Client: How does a binder grip a site made mostly of strands, where aromatic rings need nonpolar cover but backbone groups and charges need polar partners? My target is an (S)-ureidoglycine aminohydrolase cupin domain-containing protein from the BOP clade.

Target: MATEKLGIRVERNPPESRLSELGVRQWPKWGCEKSKFPWTYSAKETCYLLQGKVKVYPDGAGGGEEDFVEIAAGDLVVFPKGMSCTWDVAEVVDKHYKFE

Starting 93-residue minibinder: QLKSASPIESITPGNFSALFQLGGLQWMVSVDKEEPDYIILMVDGEQYDLPLDEEEKIDFSEDKEEIFRKVLRRIIKDFPEYEEEIKEKYGLQ

Backbone model:
């Protein structure tokens, strides 16, 4: 089941058949330790988190408790082109990603 | 302007990754321990696969700052227009 909040789509724990259909596990990998950093999406990113816990705060959303999207291991996530945000990484990230 | 948090280097299981700024753009790199023959570089939504020769091989037992310097030296070979900024920003020889 996919949900969308603040322009970010999250599909929690998609079945392996869906990951295979998209080719997720053949996408390049990226990771980071606990950190907090800004990021701007110059292209749409689809990613699948193998490990991590991150709060993503889109710019201009106020920074309160309802002004972020939390993503975690097992999530298939779509970030929209043009979004600027802050990543607040609470647990080390390991993900597959693709920009389109 | 990015401050304080640049660069972000990480060693995670099986991977070296970094996020940094050059030329007013966001740069993202990764090196897969199981595919150690190239760097995957993402700049402004474009992917580049930069092959590594024998002398450029990444030793994942080194600290992340040393690995990052090796990655930056490799980037200069394909993107020599950034050499001066890399040397000044990241202390490269």
């Amino acid at each position: 089941m996919a949900t969308e909040k603040l322009g970010i789509r999250v599909e929690r724990n998609p079945p392996e058949s869906r990951l295979s259909e998209l080719g997720v596990r053949q996408w390049p990998k990226w990771g980071c330790e606990k950190s907090k950093f800004p990021w701007t999406y110059s292209a749409k990113e689809t990613c699948y988190l193998l490990q991590g816990k991150v709060k993503v705060y889109p710019d201009g959303a106020g920074g309160g408790e309802e002004d972020f999207v939390e993503i975690a291991a097992g999530d298939l996530v779509v970030f929209p082109k043009g979004m600027s945000c802050t990543w607040d990484v609470a647990e080390v990230v390991d993900k597959h990603y693709k920009f389109e | 302007q990015l401050k304080s948090a640049s660069p972000i280097e990480s060693i995670t299981p099986g991977n070296f990754s970094a996020l940094f700024q050059l030329g007013g753009l966001q740069w993202m790199v990764s090196v897969d321990k199981e595919e150690p023959d190239y760097i995957i570089l993402m700049v402004d939504g474009e992917q580049y696969d930069l092959p590594l020769d024998e002398e450029e091989k990444i030793d994942f037992s080194e600290d992340k700052e040393e690995i990052f310097r090796k990655v930056l030296r490799r980037i200069i070979k394909d993107f020599p227009e950034y050499e001066e900024e890399i040397k000044e920003k990241y202390g490269l020889q």

Consultant: It has to offer both kinds of chemistry, each in its place. Every structure and binding outcome here is computed, and none is measured.

Client: Binder K64, on a helix, forms a salt bridge with target E33. Which way does K64N shift affinity?

Consultant: Sharply downward, by prediction. No reliable binding mode emerges, plausibly because short, neutral asparagine cannot replace the charge pair. The starting design remains the template, our best so far.

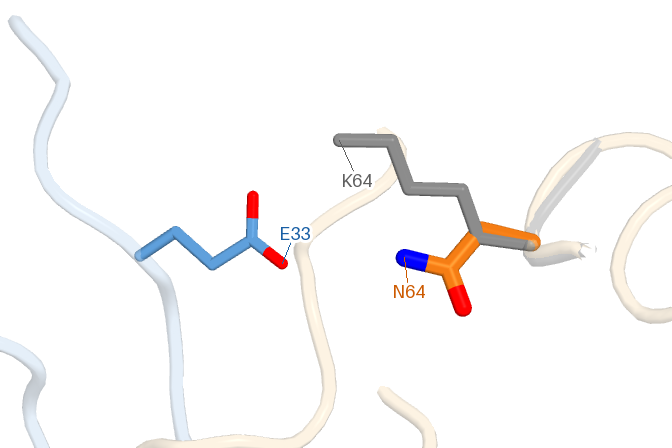
K64N near target E33, with the old side chain gray, the new one orange and target residues blue. Each close-up shows one of several predicted models, with close polar atoms joined by dashes; only those that persist from model to model count as bonds in the text.

Client: Binder Q26, in strand 3, lies against target W39 and hydrogen-bonds to the T40 backbone. Does Q26E push affinity up or down?

Consultant: Far down in the model, and the binder's placement becomes uncertain. Glutamate has a similar shape but presumably lacks a needed hydrogen-bond donor.

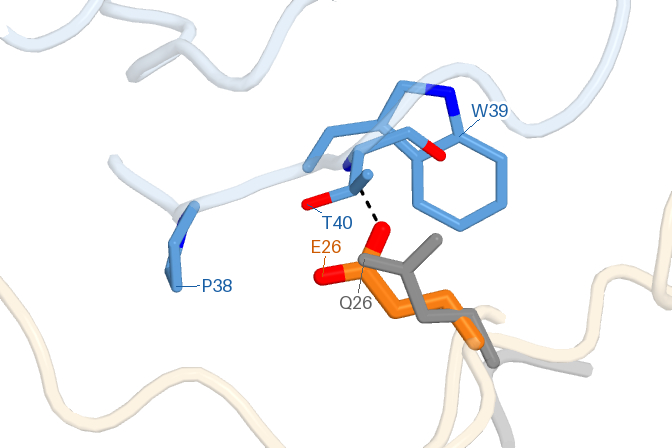
Q26E beside target P38, W39 and T40.

Client: Binder T12, in strand 1, touches target G31 and V92. Is T12K better or worse than the template?

Consultant: Predicted binding is much worse, with no dependable complex. A long, charged chain may not fit where compact threonine sits.

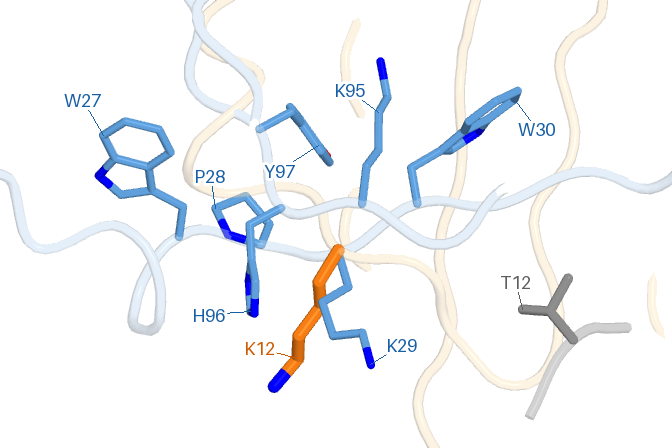
T12K laid onto the template's pose, with target residues including W30 and Y97.

Client: Does K64Y, replacing the lysine paired with target E33, bind more tightly?

Consultant: No, it is expected to bind far more weakly, without a settled position. Both tyrosine and asparagine remove the positive charge, suggesting that it matters.

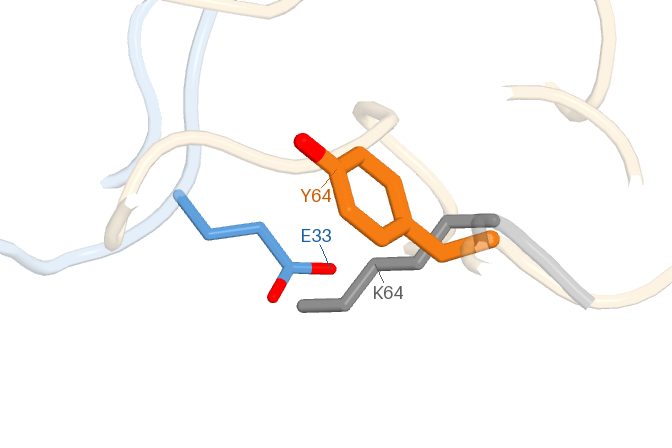
K64Y near target E33.

Client: Binder M42, in strand 4, rests on target Y97 and F99. Which direction do you predict for M42H?

Consultant: Upward; affinity likely rises. Histidine keeps both aromatic contacts and adds a hydrogen bond to Y97, so its polar ring probably suits tyrosine better. Elsewhere, binder L2 meets target K36, and the backbones of binder P13 and V29 bond to target K29 and W30. This becomes the template.

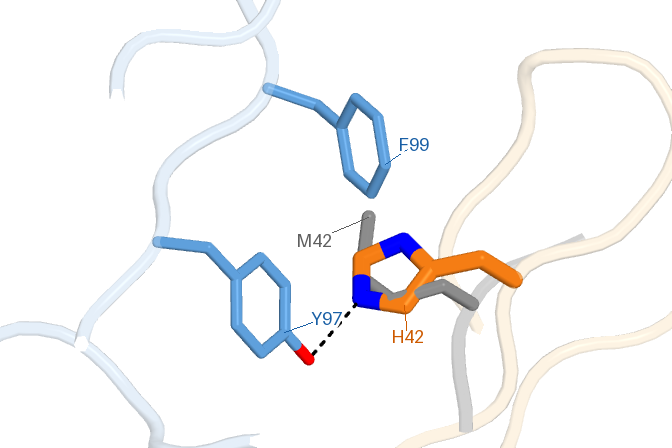
M42H beside target Y97 and F99.

Client: Binder S10, in strand 1, touches target C32, and the backbone of binder A18, in strand 2, bonds to target W30. Do S10V and A18Q together move affinity up or down?

Consultant: Steeply down, as modelled, leaving no trustworthy arrangement. Valine may crowd serine's spot, but this trial cannot separate the substitutions.

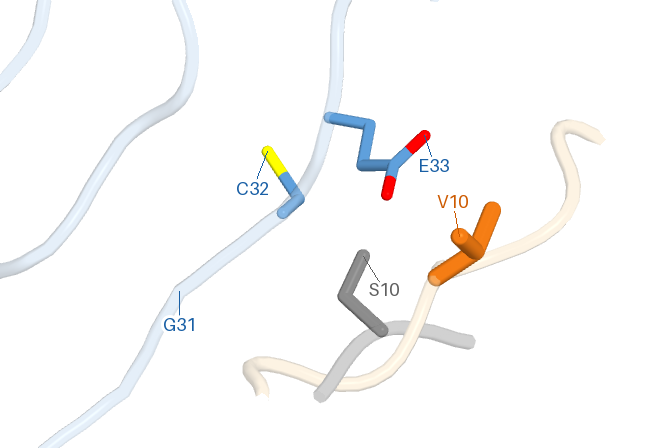
S10V with target G31, C32 and E33.

Client: Binder S17, in strand 2, contacts target W30 and G31 and bonds to the G31 backbone; binder I40, in strand 4, meets target P28. Is S17L with I40L better or worse?

Consultant: Far worse in predicted binding, with no clear docking. Leucine cannot make serine's side-chain hydrogen bond, though I40L may also contribute.

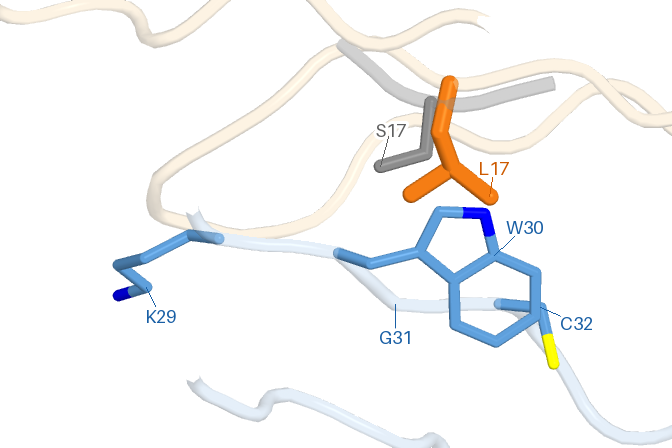
S17L with target K29, W30, G31 and C32.

Client: Binder A5, in a loop, grazes target K36. Does A5M bind more tightly when paired with S17T, at that serine facing target W30 and G31?

Consultant: Yes, tighter binding is predicted. M5 reaches target P38, while T17 keeps the W30 contact and G31 hydrogen bond. Binder I11 gains a backbone bond to target E33, and binder T12 and L19 gain contacts with target C32 and W30, although the gains at binder L2, P13 and V29 disappear. Added nonpolar surface with a preserved hydroxyl may explain it, but neither substitution earns sole credit. Both join the template.

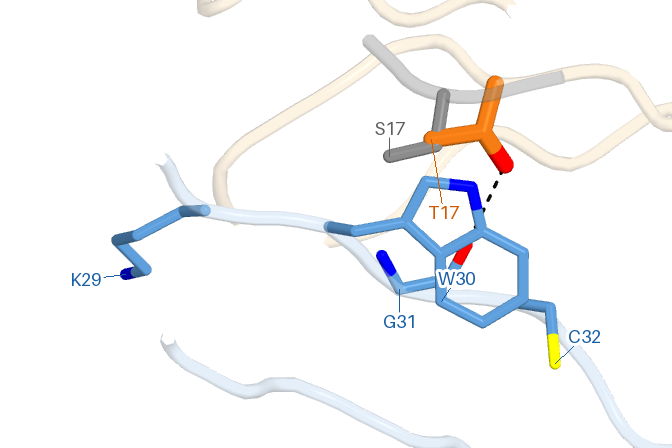
S17T with target K29, W30, G31 and C32.

Client: Binder N15, in strand 2, bonds to the target backbone at K29, and binder Q26 now does so at P38 and T40. Which way does N15V with Q26E shift affinity?

Consultant: Downward; affinity likely drops greatly, and no convincing complex forms. Both substitutions remove amides that can donate hydrogen bonds. Q26E is harmful alone in the earlier trial, so N15V's share is unknown.

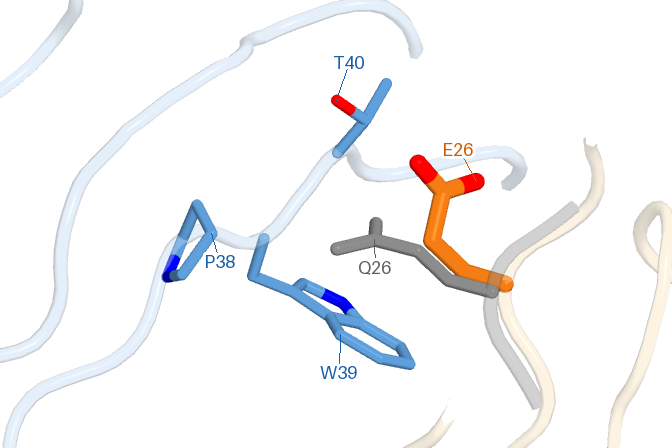
Q26E laid onto the template's pose, with target P38, W39 and T40.

Client: Binder S10 now touches target C32 and E33 and bonds to the E33 backbone. What is your opinion of S10A, up or down?

Consultant: Down, the prediction says. Alanine retains only the C32 contact, while binder I11 loses its bond to target E33 and binder T12 leaves target C32. The hydroxyl seems to hold this stretch of strand in place.

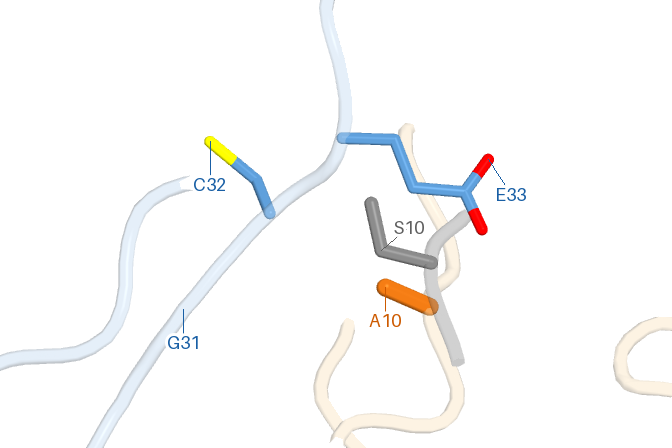
S10A with target G31, C32 and E33.

Client: I'm considering ordering Q26S, replacing the glutamine that spans target P38, W39 and T40. Is it better or worse?

Consultant: Computed binding is much worse. Serine still touches W39, and binder M5 picks up target F37, but both bonds to the target backbone vanish. Serine is probably too short to make them.

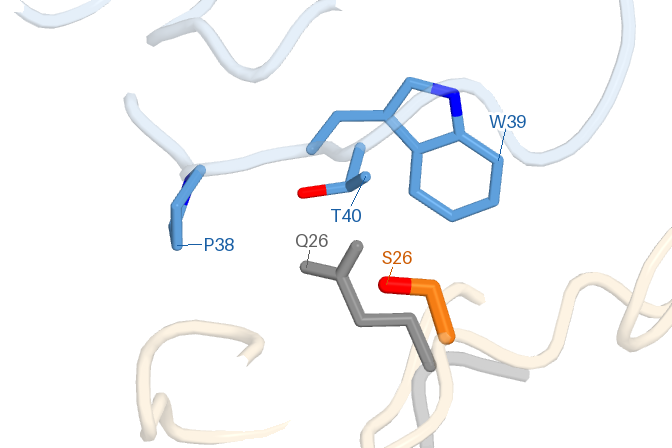
Q26S beside target P38, W39 and T40.

Client: Binder S10 bonds to the target backbone at E33, and binder Q26 at P38 and T40. Does S10D with Q26F bind more tightly?

Consultant: No, modelled binding is far weaker and its geometry unresolved. Aspartate could repel E33, and phenylalanine cannot replace glutamine's hydrogen bonds; either might be responsible.

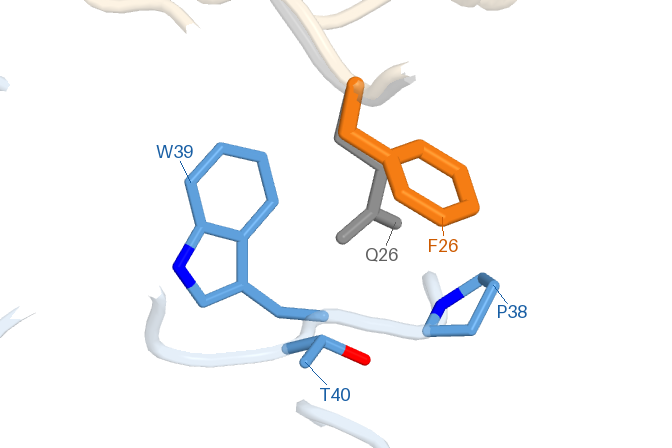
Q26F laid onto the template's pose, with target P38, W39 and T40.

Client: Binder I11, in strand 1, bonds through its backbone to target E33. What do you predict for I11K with Q26Y, at the glutamine lying over target W39?

Consultant: Affinity likely falls a long way, with no credible placement. Tyrosine probably cannot mimic the amide's bonding geometry, but the lysine confounds that reading.

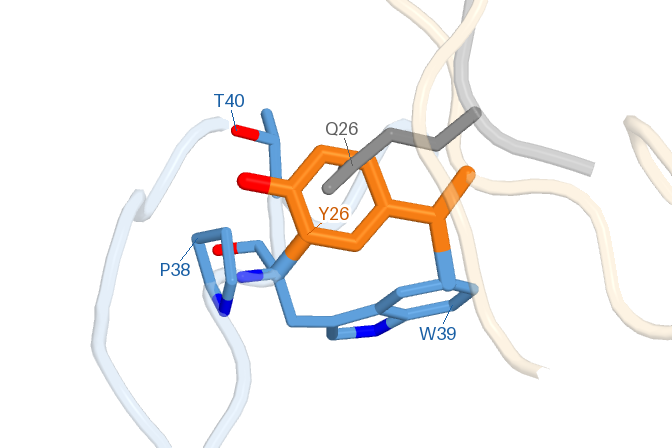
Q26Y beside target P38, W39 and T40.

Client: Binder I8, in strand 1, sits against target S35 and F37. Does I8L push affinity up or down?

Consultant: Far down, by computation. Leucine keeps both contacts, while binder I11 loses its bond to target E33. Isoleucine's beta branching may steady the strand, but the contacts hardly explain so large a drop.

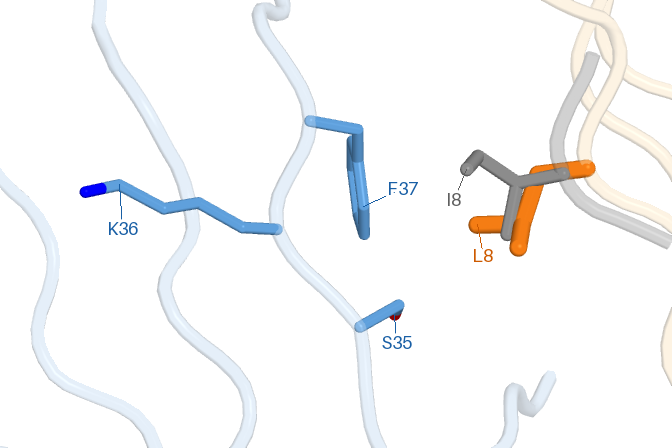
I8L with target S35, K36 and F37.

Client: Binder E9, in strand 1, brushes target E33; binder S30, in strand 3, skims target K29 and W30. Is E9K with S30M better or worse?

Consultant: Expected binding is much worse. K9 stays at the fringe of E33 without a salt bridge, and M30 gains contact with target Y97. These contacts leave the loss unexplained.

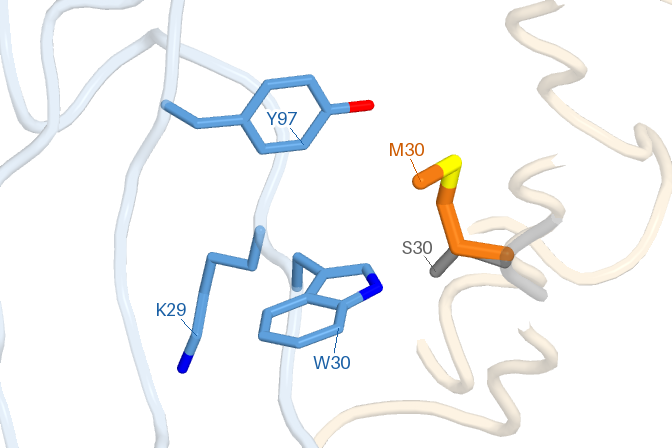
S30M with target K29, W30 and Y97.

Client: Does I11K alone, at the residue whose backbone bonds to target E33, bind more tightly than the template?

Consultant: No, predicted binding is far weaker, with no well-defined complex. Although the contact uses backbone, isoleucine may support the strand that presents it. I11K could therefore account for the earlier paired result, leaving Q26Y's effect open.

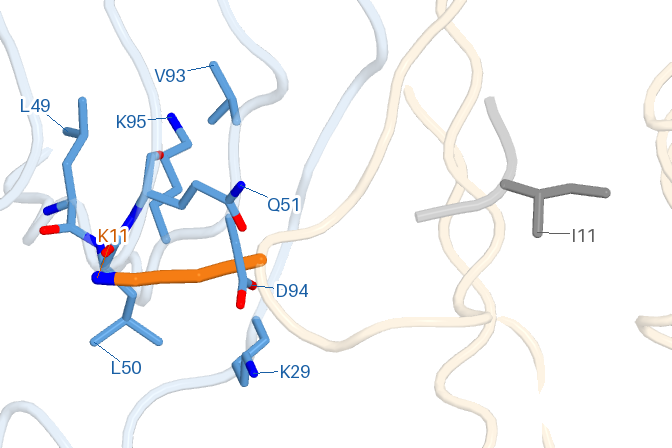
I11K laid onto the template's pose, with target residues including K29, V93 and D94.

Client: Binder S10 touches target C32 and bonds to E33, while binder I40 now only just reaches target P28 and Y97. Which way does S10H with I40L shift affinity?

Consultant: Strongly downward in the model. H10 contacts target C32, E33 and V92, and L40 rests on P28, but the hydrogen bonds from binder positions 10 and 11 to E33 are gone. Extra packing apparently cannot replace them, though neither substitution is isolated.

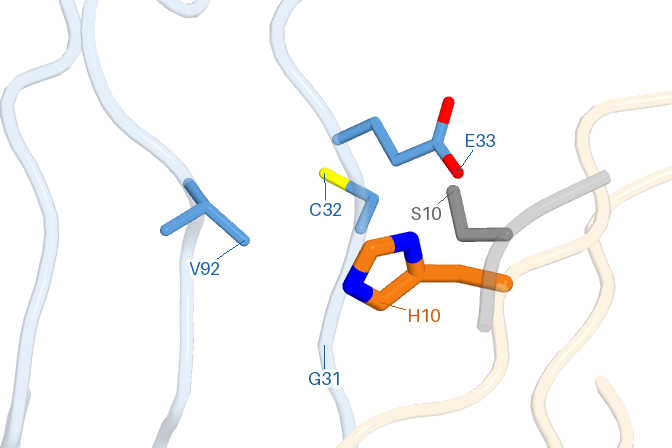
S10H with target G31, C32, E33 and V92.

Client: Which design is best overall?

Consultant: The template carrying A5M, S17T and M42H, predicted to bind far better than the start, with a confidently modelled interface.

Its sequence: QLKSMSPIESITPGNFTALFQLGGLQWMVSVDKEEPDYIILHVDGEQYDLPLDEEEKIDFSEDKEEIFRKVLRRIIKDFPEYEEEIKEKYGLQ

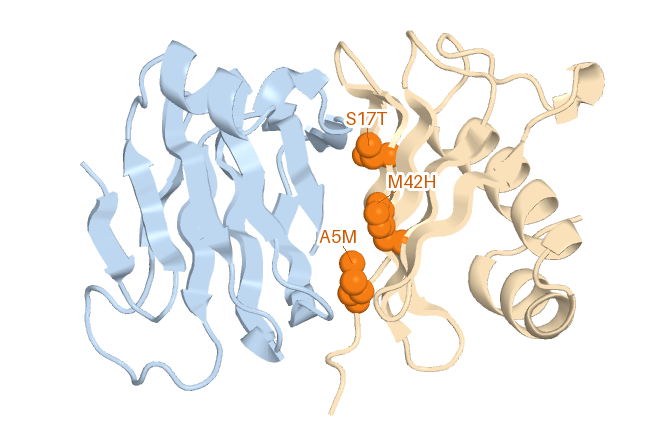
The final complex, with the target pale blue, the binder pale orange and the side chains changed from the start as orange spheres.

Client: So what does this target want from a binder?

Consultant: The predictions favor polar side chains that reach the target's backbone: binder S10 to E33, N15 to K29, T17 to G31, and Q26 to P38 and T40. Single substitutions best support a small hydroxyl at 10 and a long, neutral amide at 26.

They also favor nonpolar cover from binder I8, L19 and M28 over target W30, F37, W39, Y97 and F99, though L19 and M28 are never varied. Binder H42 both packs against and bonds to target Y97, and binder M5 covers target P38. Positive charges at binder K64 and the untested K3 pair with target E33 and D59.

On this evidence, avoid neutralizing binder K64, trading hydrogen bonds for bulk, or replacing the beta-branched residues at binder positions 8, 11 and 12, where even I8L is predicted to be costly.